# Nanobody mutations at the surface of a HopJ effector

Target, the bacterial HopJ type III effector protein: MTAETKDLTAFLTHINRALTEVEFEQTMAVIEHNYDYTPTAFKNGDTENEAGTNAGSCKIFAFAQLNNLSESTTLALFGKYYREDVLGNPEGDDHANIRNFIEYGWNGIKFDGQALTAKA

Starting nanobody (VHH): EVQLVESGGGLVQPGRSLTLSCAASGFKISGEIMGWYRQAPGKQRELVAAIYGVVSKVIDSVRGRFTISRDNAKNSIYLQMNSLRPEDTALYYCARIPLRPKLRRREDYWGQGTQVTVSS

Folding the sequences together gives this model.
């Protein structure tokens, strides 16, 4: 493991080339390395996320907004939670934030504040 | 009007291949989760494969043998079935898969099905 695996530009280049190879743990590591996280409430379609809940979703949606990522790339950041859990059981009721984002897209996302601040 | 029309089924020997096709009309598949279900006599209909965007998933029992794909220009999805086994015998349905059936504003649609029979 090297510092290069957490580099923001390298990560964004990697995910643009290989959407199906992104892992959730890799996404979390990149976000933690490059940003300071503040638990923040946000709405995702009909799901309301209180500050301090669903931290993975909070981080991913904030990160994707800051970096102007498409809906498709944003979903890929969830890794196997999206590829396997949601797509392998599309009629299920787990992972509400992933499922709502597929349904509502960016139009359904509203943050109450700034969840991620770039590190100096 | 919404329609899904399956084709490509038939009687084949074990170990052979078939390609199923599904032509959709009345909606764009590019914005939907699409998939294949199958139902053997006396059994419940089961998901076989799903696709959304460029990401797809097949169930474990057909992994390595079946591949789902789509062609947005033809508004069609496909199921490539290789190394067919007698237990793959079923009526295969193309479907628009709801993510949260109670919250979807559109009804589930699937076609009439195409029969696949794998037998000596």
């Amino acid at each position: 493991m090297t510092a290069e695996t957490k580099d923001l530009t390298a990560f964004l280049t990697h995910i643009n080339r290989a959407l199906t190879e992104v892992e959730f743990e890799q996404t979390m590591a990149v976000i933690e390395h490059n940003y300071d996280y503040t638990p923040t409430a946000f709405k995702n379609g009909d799901t309301e996320n209180e500050a301090g809940t669903n931290a993975g979703s909070c981080k991913i949606f904030a990160f994707a907004q800051l970096n102007n990522l498409s809906e498709s790339t944003t979903l890929a950041l969830f890794g196997k939670y999206y590829r396997e859990d949601v797509l392998g059981n599309p009629e299920g009721d787990d992972h509400a934030n992933i499922r709502n984002f597929i349904e509502y897209g960016w139009n359904g996302i509203k943050f109450d504040g700034q969840a991620l601040t770039a590190k100096a | 009007e919404v329609q899904l029309v399956e084709s490509g089924g038939g009687l084949v020997q074990p170990g052979r291949s078939l390609t199923l096709s599904c032509a959709a009309s009345g909606f764009k598949i590019s914005g939907e989760i699409m998939g294949w279900y199958r139902q053997a006599p006396g059994k419940q209909r089961e998901l076989v494969a799903a696709i959304y965007g460029v990401v797809s998933k097949v169930i474990d029992s057909v992994r390595g043998r079946f591949t789902i794909s789509r062609d947005n220009a033809k508004n069609s999805i496909y199921l490539q079935m290789n190394s067919l086994r007698p237990e793959d015998t079923a009526l295969y349905y193309c479907a628009r898969i709801p993510l949260r059936p109670k919250l979807r504003r559109r009804e589930d649609y699937w076609g009439q099905g195409t029969q696949v029979t794998v037998s000596s």

The target site combines helical residues, including Tyr82, Leu87, Ile102 and Glu103, with the loop residues Asp46, Pro90 and Glu91. Numbering runs sequentially along each chain, without an antibody scheme. All structures and binding outcomes here are computer predictions, not measurements.

Every mutation is in the binder. Each variant is made from, and compared with, the incumbent, the best design so far.

## CDR2 and the cover over target Pro90

What do Ile51Glu and Val54Ser do in CDR2?

Prediction: Binding is expected to stay about the same, so the starting design remains the incumbent. Binder position 51 loses a glancing contact with target Leu87, while position 54 still brushes target Leu19 but no longer Thr20. Such peripheral positions may tolerate polar side chains because they bury little at the interface.

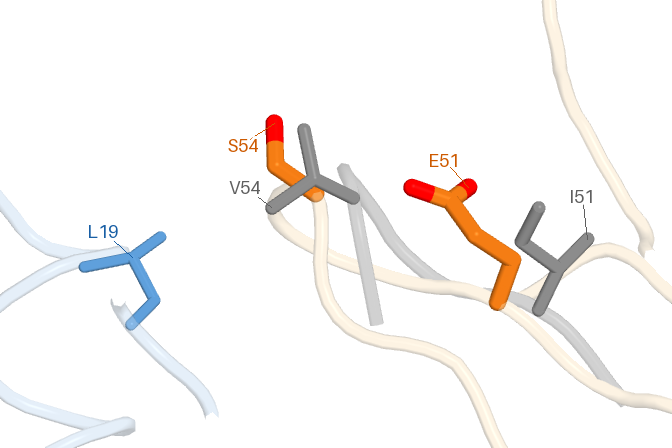
Val54Ser and Ile51Glu with target Leu19; old side chains are gray, new ones orange and target residues blue. The close-ups each come from a single predicted structure, whose polar contacts are dashed; the discussion ignores those that don't recur across predictions.

How do Ile97Met and Arg105Lys fare in CDR3?

Prediction: The variant is predicted to bind worse. Binder position 97 rests on target Pro90 before and after, and position 105 has no lasting contact either way. The binder's framework Leu47 loses its own contact with that proline, so the longer methionine may disturb nearby packing.

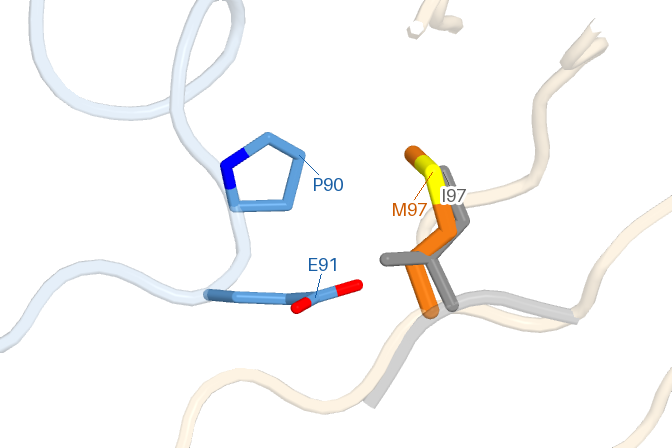
Ile97Met with target Pro90 and Glu91.

What follows from Ile33Met in CDR1 and Leu99Asp in CDR3?

Prediction: The pair is predicted to destabilize the complex greatly, leaving no reliable binding geometry. Binder Ile33 only grazes target Leu87 and Pro90, but binder Leu99 lies against target Pro90, Arg99 and Ile102. Burying a carboxylate there is probably costly, although neither mutation is tested alone.

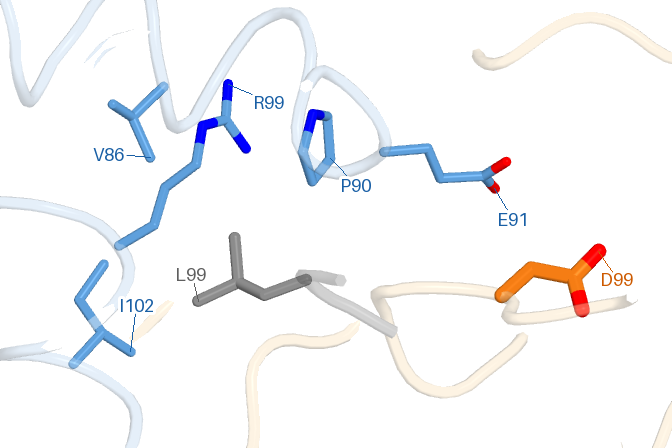
Leu99Asp, overlaid on the earlier pose, with target Pro90, Arg99 and Ile102.

## CDR3 near target Asp46

What happens with Lys57Tyr in CDR2 and Arg100Asn in CDR3?

Prediction: Modelled binding is essentially unchanged, and neither mutation is kept. Binder Tyr57 retains the lysine's packing on target Leu87 and Gly88 and adds Glu84. The new asparagine loses the arginine's salt bridge to target Asp46 and its contacts with target Arg99 and Asn100. A gain may be offsetting a loss.

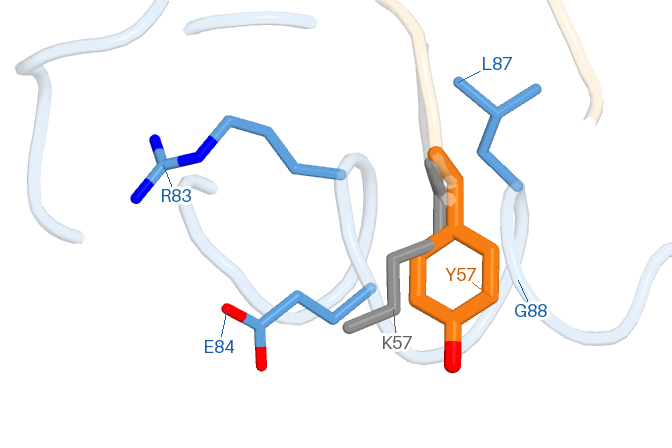
Lys57Tyr with target Glu84, Leu87 and Gly88.

How does CDR3 respond to Leu99Val and Arg100Asp?

Prediction: These are predicted to destabilize the complex. Binder Val99 keeps target Arg99 and Ile102 but trades Pro90 for Glu103, and binder Asp100 finds no steady partner. A shorter hydrophobe and a reversed charge near target Asp46 could both contribute.

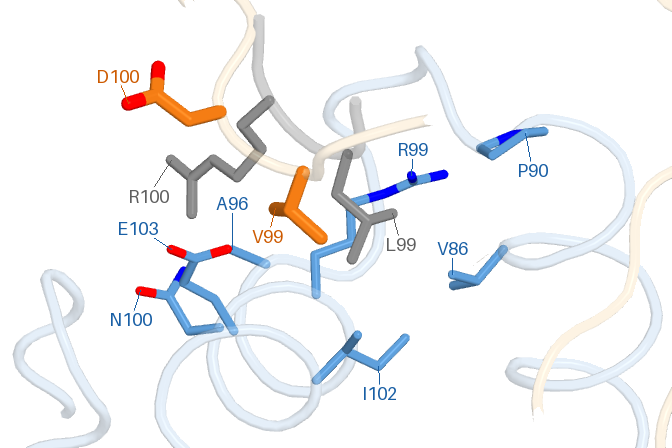
Leu99Val and Arg100Asp with target Pro90, Arg99, Ile102 and Glu103.

What about Pro98Glu with Arg100Ser?

Prediction: Far worse binding is predicted, and the nanobody cannot be placed with confidence. Binder Pro98 skims target Pro90 and Glu91. Adding an acid there while removing the arginine that pairs with target Asp46 plausibly makes the loop too negative for this surface.

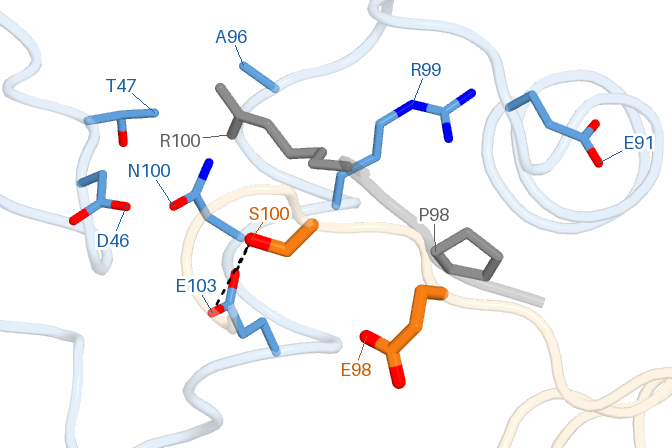
Arg100Ser and Pro98Glu with target Asp46, Glu91 and Glu103.

## The patch around target Leu87 and the CDR3 tip

What do Ala50Leu and Tyr52Asn do in CDR2?

Prediction: The variant is predicted to bind much worse, with no dependable pose. In the incumbent, binder Ala50 meets target Leu87 and binder Tyr52 meets target Ile102. Leucine may crowd the first contact, while asparagine offers little nonpolar surface for the second.

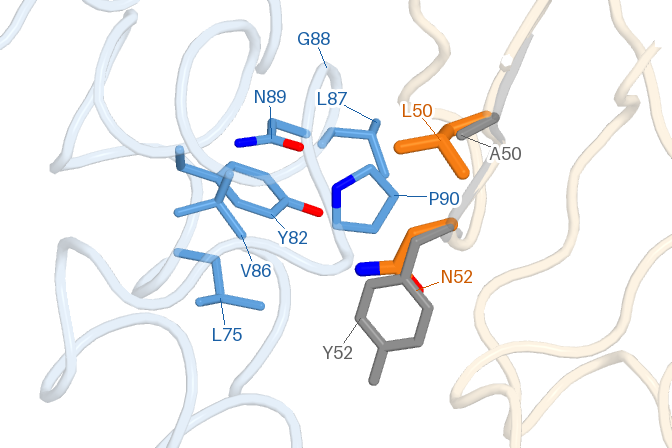
Tyr52Asn and Ala50Leu, overlaid on the earlier pose, with target Leu75, Tyr82 and Leu87.

How do Arg100Gln and Arg105Pro affect the complex?

Prediction: They are predicted to destabilize it severely, and its arrangement becomes uncertain. Glutamine cannot reproduce the salt bridge to target Asp46. Binder Arg105 has no steady contact to lose, but proline could distort the CDR3 backbone.

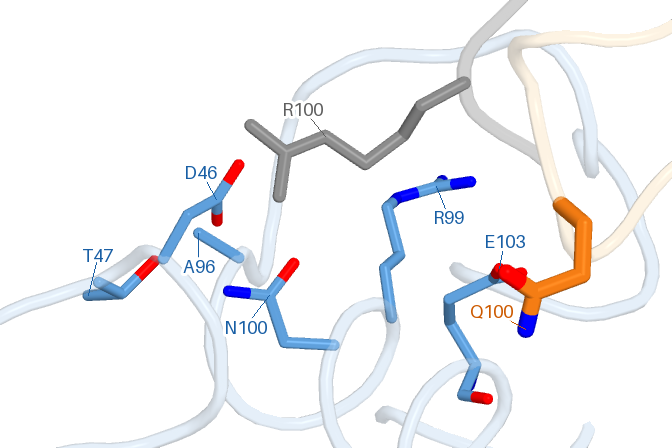
Arg100Gln, overlaid on the earlier pose, with target Asp46, Arg99 and Asn100.

What comes of Ile51Phe in CDR2 and Leu103His in CDR3?

Prediction: Binding is predicted to be far worse, without a trustworthy pose. The original residues only brush target Leu87 and Asp46, respectively, so the contacts do not explain an effect this large.

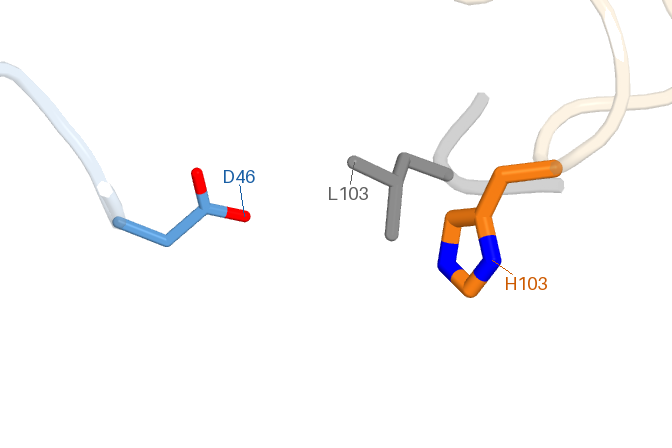
Leu103His with target Asp46.

And Tyr52Glu with Leu103Pro?

Prediction: This pair is predicted to destabilize the complex sharply, and no clear placement emerges. A charge replaces the ring lying on target Ile102, probably a poor match for that hydrophobe. Proline may also constrain the binder loop where it passes target Asp46.

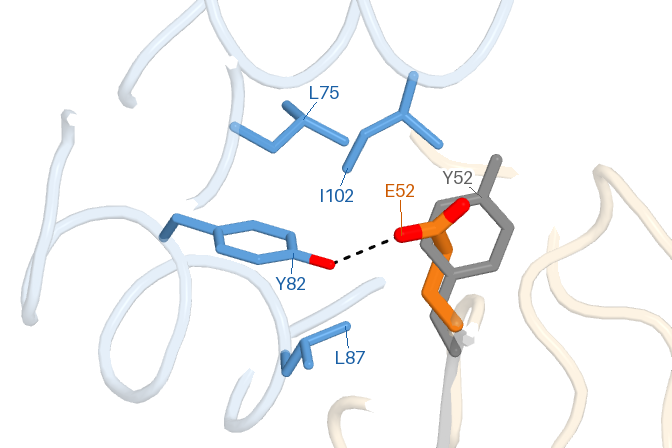
Tyr52Glu with target Leu75, Tyr82, Leu87 and Ile102.

How does CDR2 take Tyr52Asn and Ser56Arg?

Prediction: The variant is predicted to bind far worse, its pose unresolved. Binder Ser56 scarcely reaches target Leu87, and a bulky arginine may not fit there. The ring against target Ile102 is also gone again, suggesting that small or charged polar residues suit binder position 52 poorly.

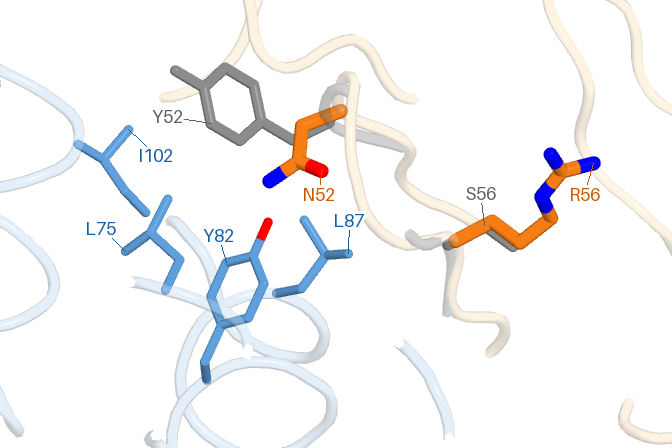
Tyr52Asn and Ser56Arg, overlaid on the earlier pose, with target Tyr82, Leu87 and Ile102.

What is the effect of Ala50Trp with Arg104Asn?

Prediction: A large destabilization is predicted, with no convincing pose. Tryptophan, like leucine before it, may be too big for alanine's place against target Leu87. In CDR3, asparagine removes the charge that pairs with target Glu103, so either mutation could be responsible.

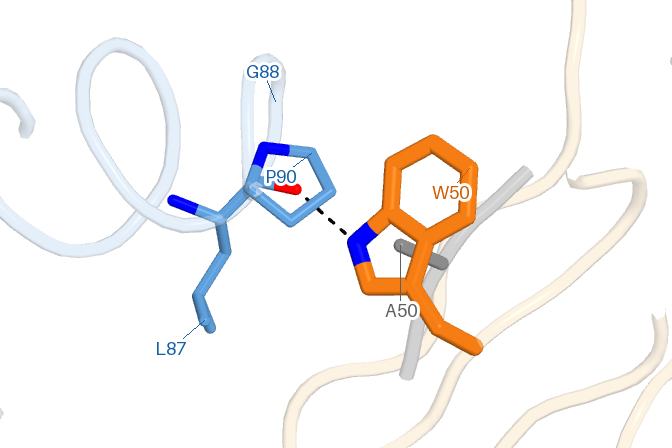
Ala50Trp with target Leu87, Gly88 and Pro90.

What do Tyr52Phe and Pro98Lys do together?

Prediction: This variant is predicted to bind better and becomes the incumbent, carrying both mutations forward. Binder Phe52 keeps target Ile102 and adds Leu75 and Tyr82; losing the hydroxyl may let the ring settle among these hydrophobic groups. Binder Lys98 only grazes target Glu103, but binder Leu99 gains packing and a backbone hydrogen bond with that glutamate. The two mutations' contributions cannot be separated.

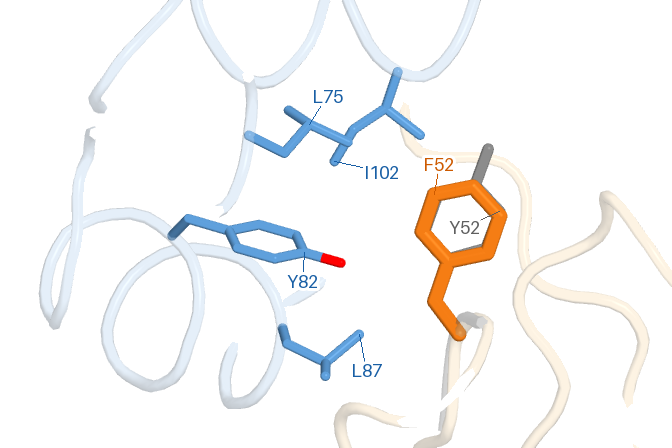
Tyr52Phe with target Leu75, Tyr82, Leu87 and Ile102.

How do Phe52Trp and Val55Trp fare on this patch?

Prediction: Much worse binding is predicted, and the model finds no reliable placement. Binder Phe52 already sits among target Leu75, Tyr82 and Ile102, with binder Val55 against target Tyr82, Arg83 and Leu87. Two indole rings probably overfill the space.

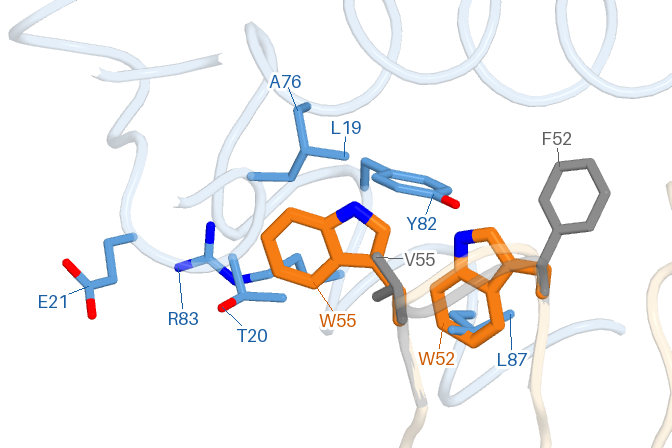
Val55Trp and Phe52Trp, overlaid on the earlier pose, with target Tyr82, Arg83 and Leu87.

## The CDR3 loop and its CDR2 neighbors

What happens with Lys102Pro and Leu103Ser?

Prediction: The mutations are predicted to destabilize the complex. Binder Lys102 forms a salt bridge with target Asp46 in the incumbent, and binder Leu103 lightly touches target Glu103; neither replacement holds a contact. Binder Phe52 also loses target Leu75, hinting that the disturbance spreads beyond CDR3.

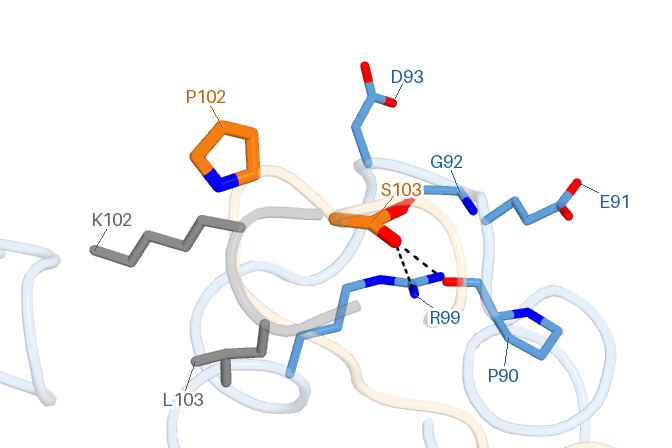
Leu103Ser and Lys102Pro, the old binder overlaid on the new pose, with target Pro90, Glu91 and Arg99.

What about Phe52Met with Leu99Asn?

Prediction: The variant is predicted to bind worse. Binder Met52 keeps target Ile102 but loses Leu75 and Tyr82. Binder Asn99 makes a backbone hydrogen bond to target Arg99 while giving up target Pro90 and Glu103. Reduced nonpolar coverage is a likely cause.

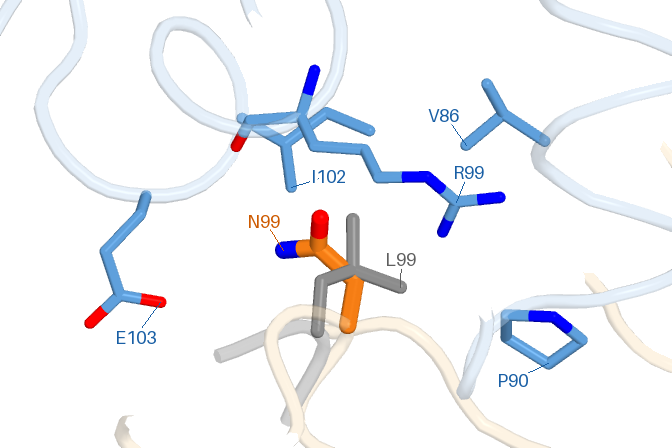
Leu99Asn with target Pro90, Arg99, Ile102 and Glu103.

How do Leu103Ser and Arg106Gly change things?

Prediction: Worse binding is expected. The replaced residues offer only a faint contact between binder Leu103 and target Glu103, yet binder Arg100 and Lys102 both lose their salt bridges to target Asp46. The effect may be indirect, through the loop's shape or flexibility.

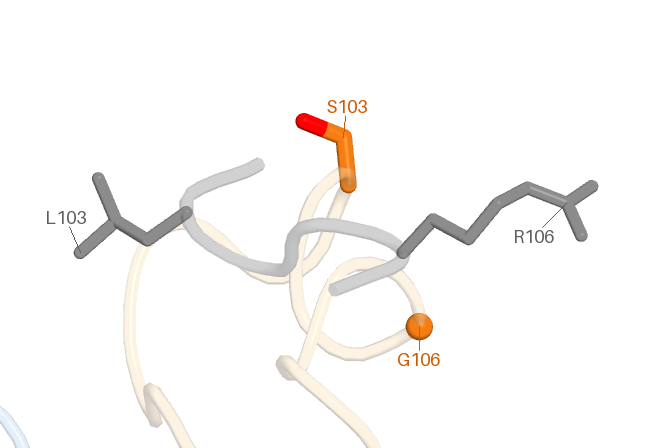
Leu103Ser and Arg106Gly, the old binder overlaid on the new pose, with no target residue close enough to draw.

What results from Lys57Tyr and Pro101Thr?

Prediction: The pair is predicted to stabilize the complex, and both mutations enter the incumbent. Binder Tyr57 again adds target Glu84 to its contacts with Leu87 and Gly88. Where proline has no steady partner, binder Thr101 hydrogen-bonds to target Asp46 and lies against target Asn100 and Glu103.

Binder Lys102 and Leu103 also gain backbone hydrogen bonds to target Asp46. These gains apparently outweigh losing binder Arg100's salt bridge and the contacts between binder Tyr37 and target Glu91, though neither mutation is isolated.

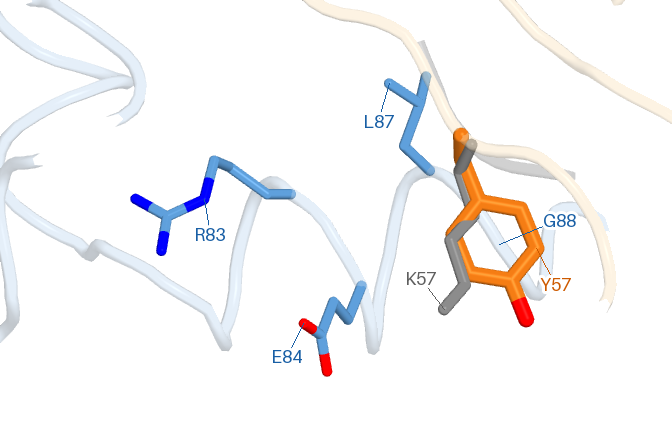
Lys57Tyr with target Arg83, Glu84, Leu87 and Gly88.

## The whole interface

The best design carries Tyr52Phe, Lys57Tyr, Pro98Lys and Pro101Thr. It is predicted to bind far better than the start, with a confidently modelled interface.

Final nanobody: EVQLVESGGGLVQPGRSLTLSCAASGFKISGEIMGWYRQAPGKQRELVAAIFGVVSYVIDSVRGRFTISRDNAKNSIYLQMNSLRPEDTALYYCARIKLRTKLRRREDYWGQGTQVTVSS

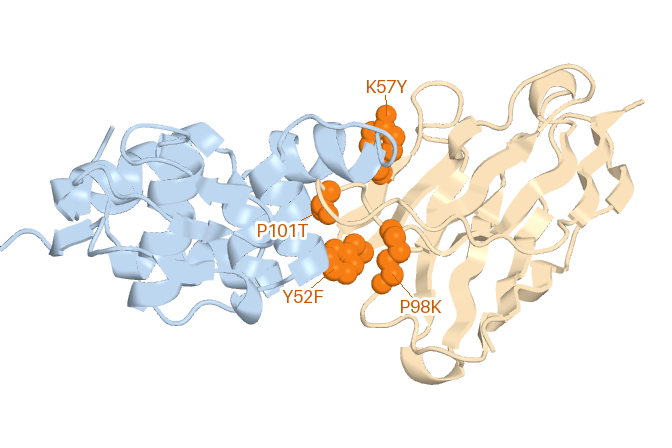
The final complex, with the target pale blue, the binder pale orange and side chains that differ from the start as orange spheres.

The predictions favor closely fitted nonpolar packing from CDR2: phenylalanine at binder position 52 against target Leu75, Tyr82 and Ile102, and the binder's small Ala50, compact Val55 and aromatic Tyr57 around target Leu87. Binder Leu47, Ile97 and Leu99 supply aliphatic cover for target Pro90.

In CDR3, they favor polar and basic partners for the target's acids. Binder Thr101 and the backbone at 102 and 103 engage target Asp46, binder Arg104 hydrogen-bonds to target Glu103 and Tyr104, and binder Arg106 pairs with target Glu91.

Because mutations come in pairs, the cautions are inferences. On the binder, the predictions argue against bulk at 50, tryptophans at 52 and 55 together, asparagine or acids at 52 and 99, added negative charge at 98 to 100, and new proline or glycine in the stretch from 102 to 106.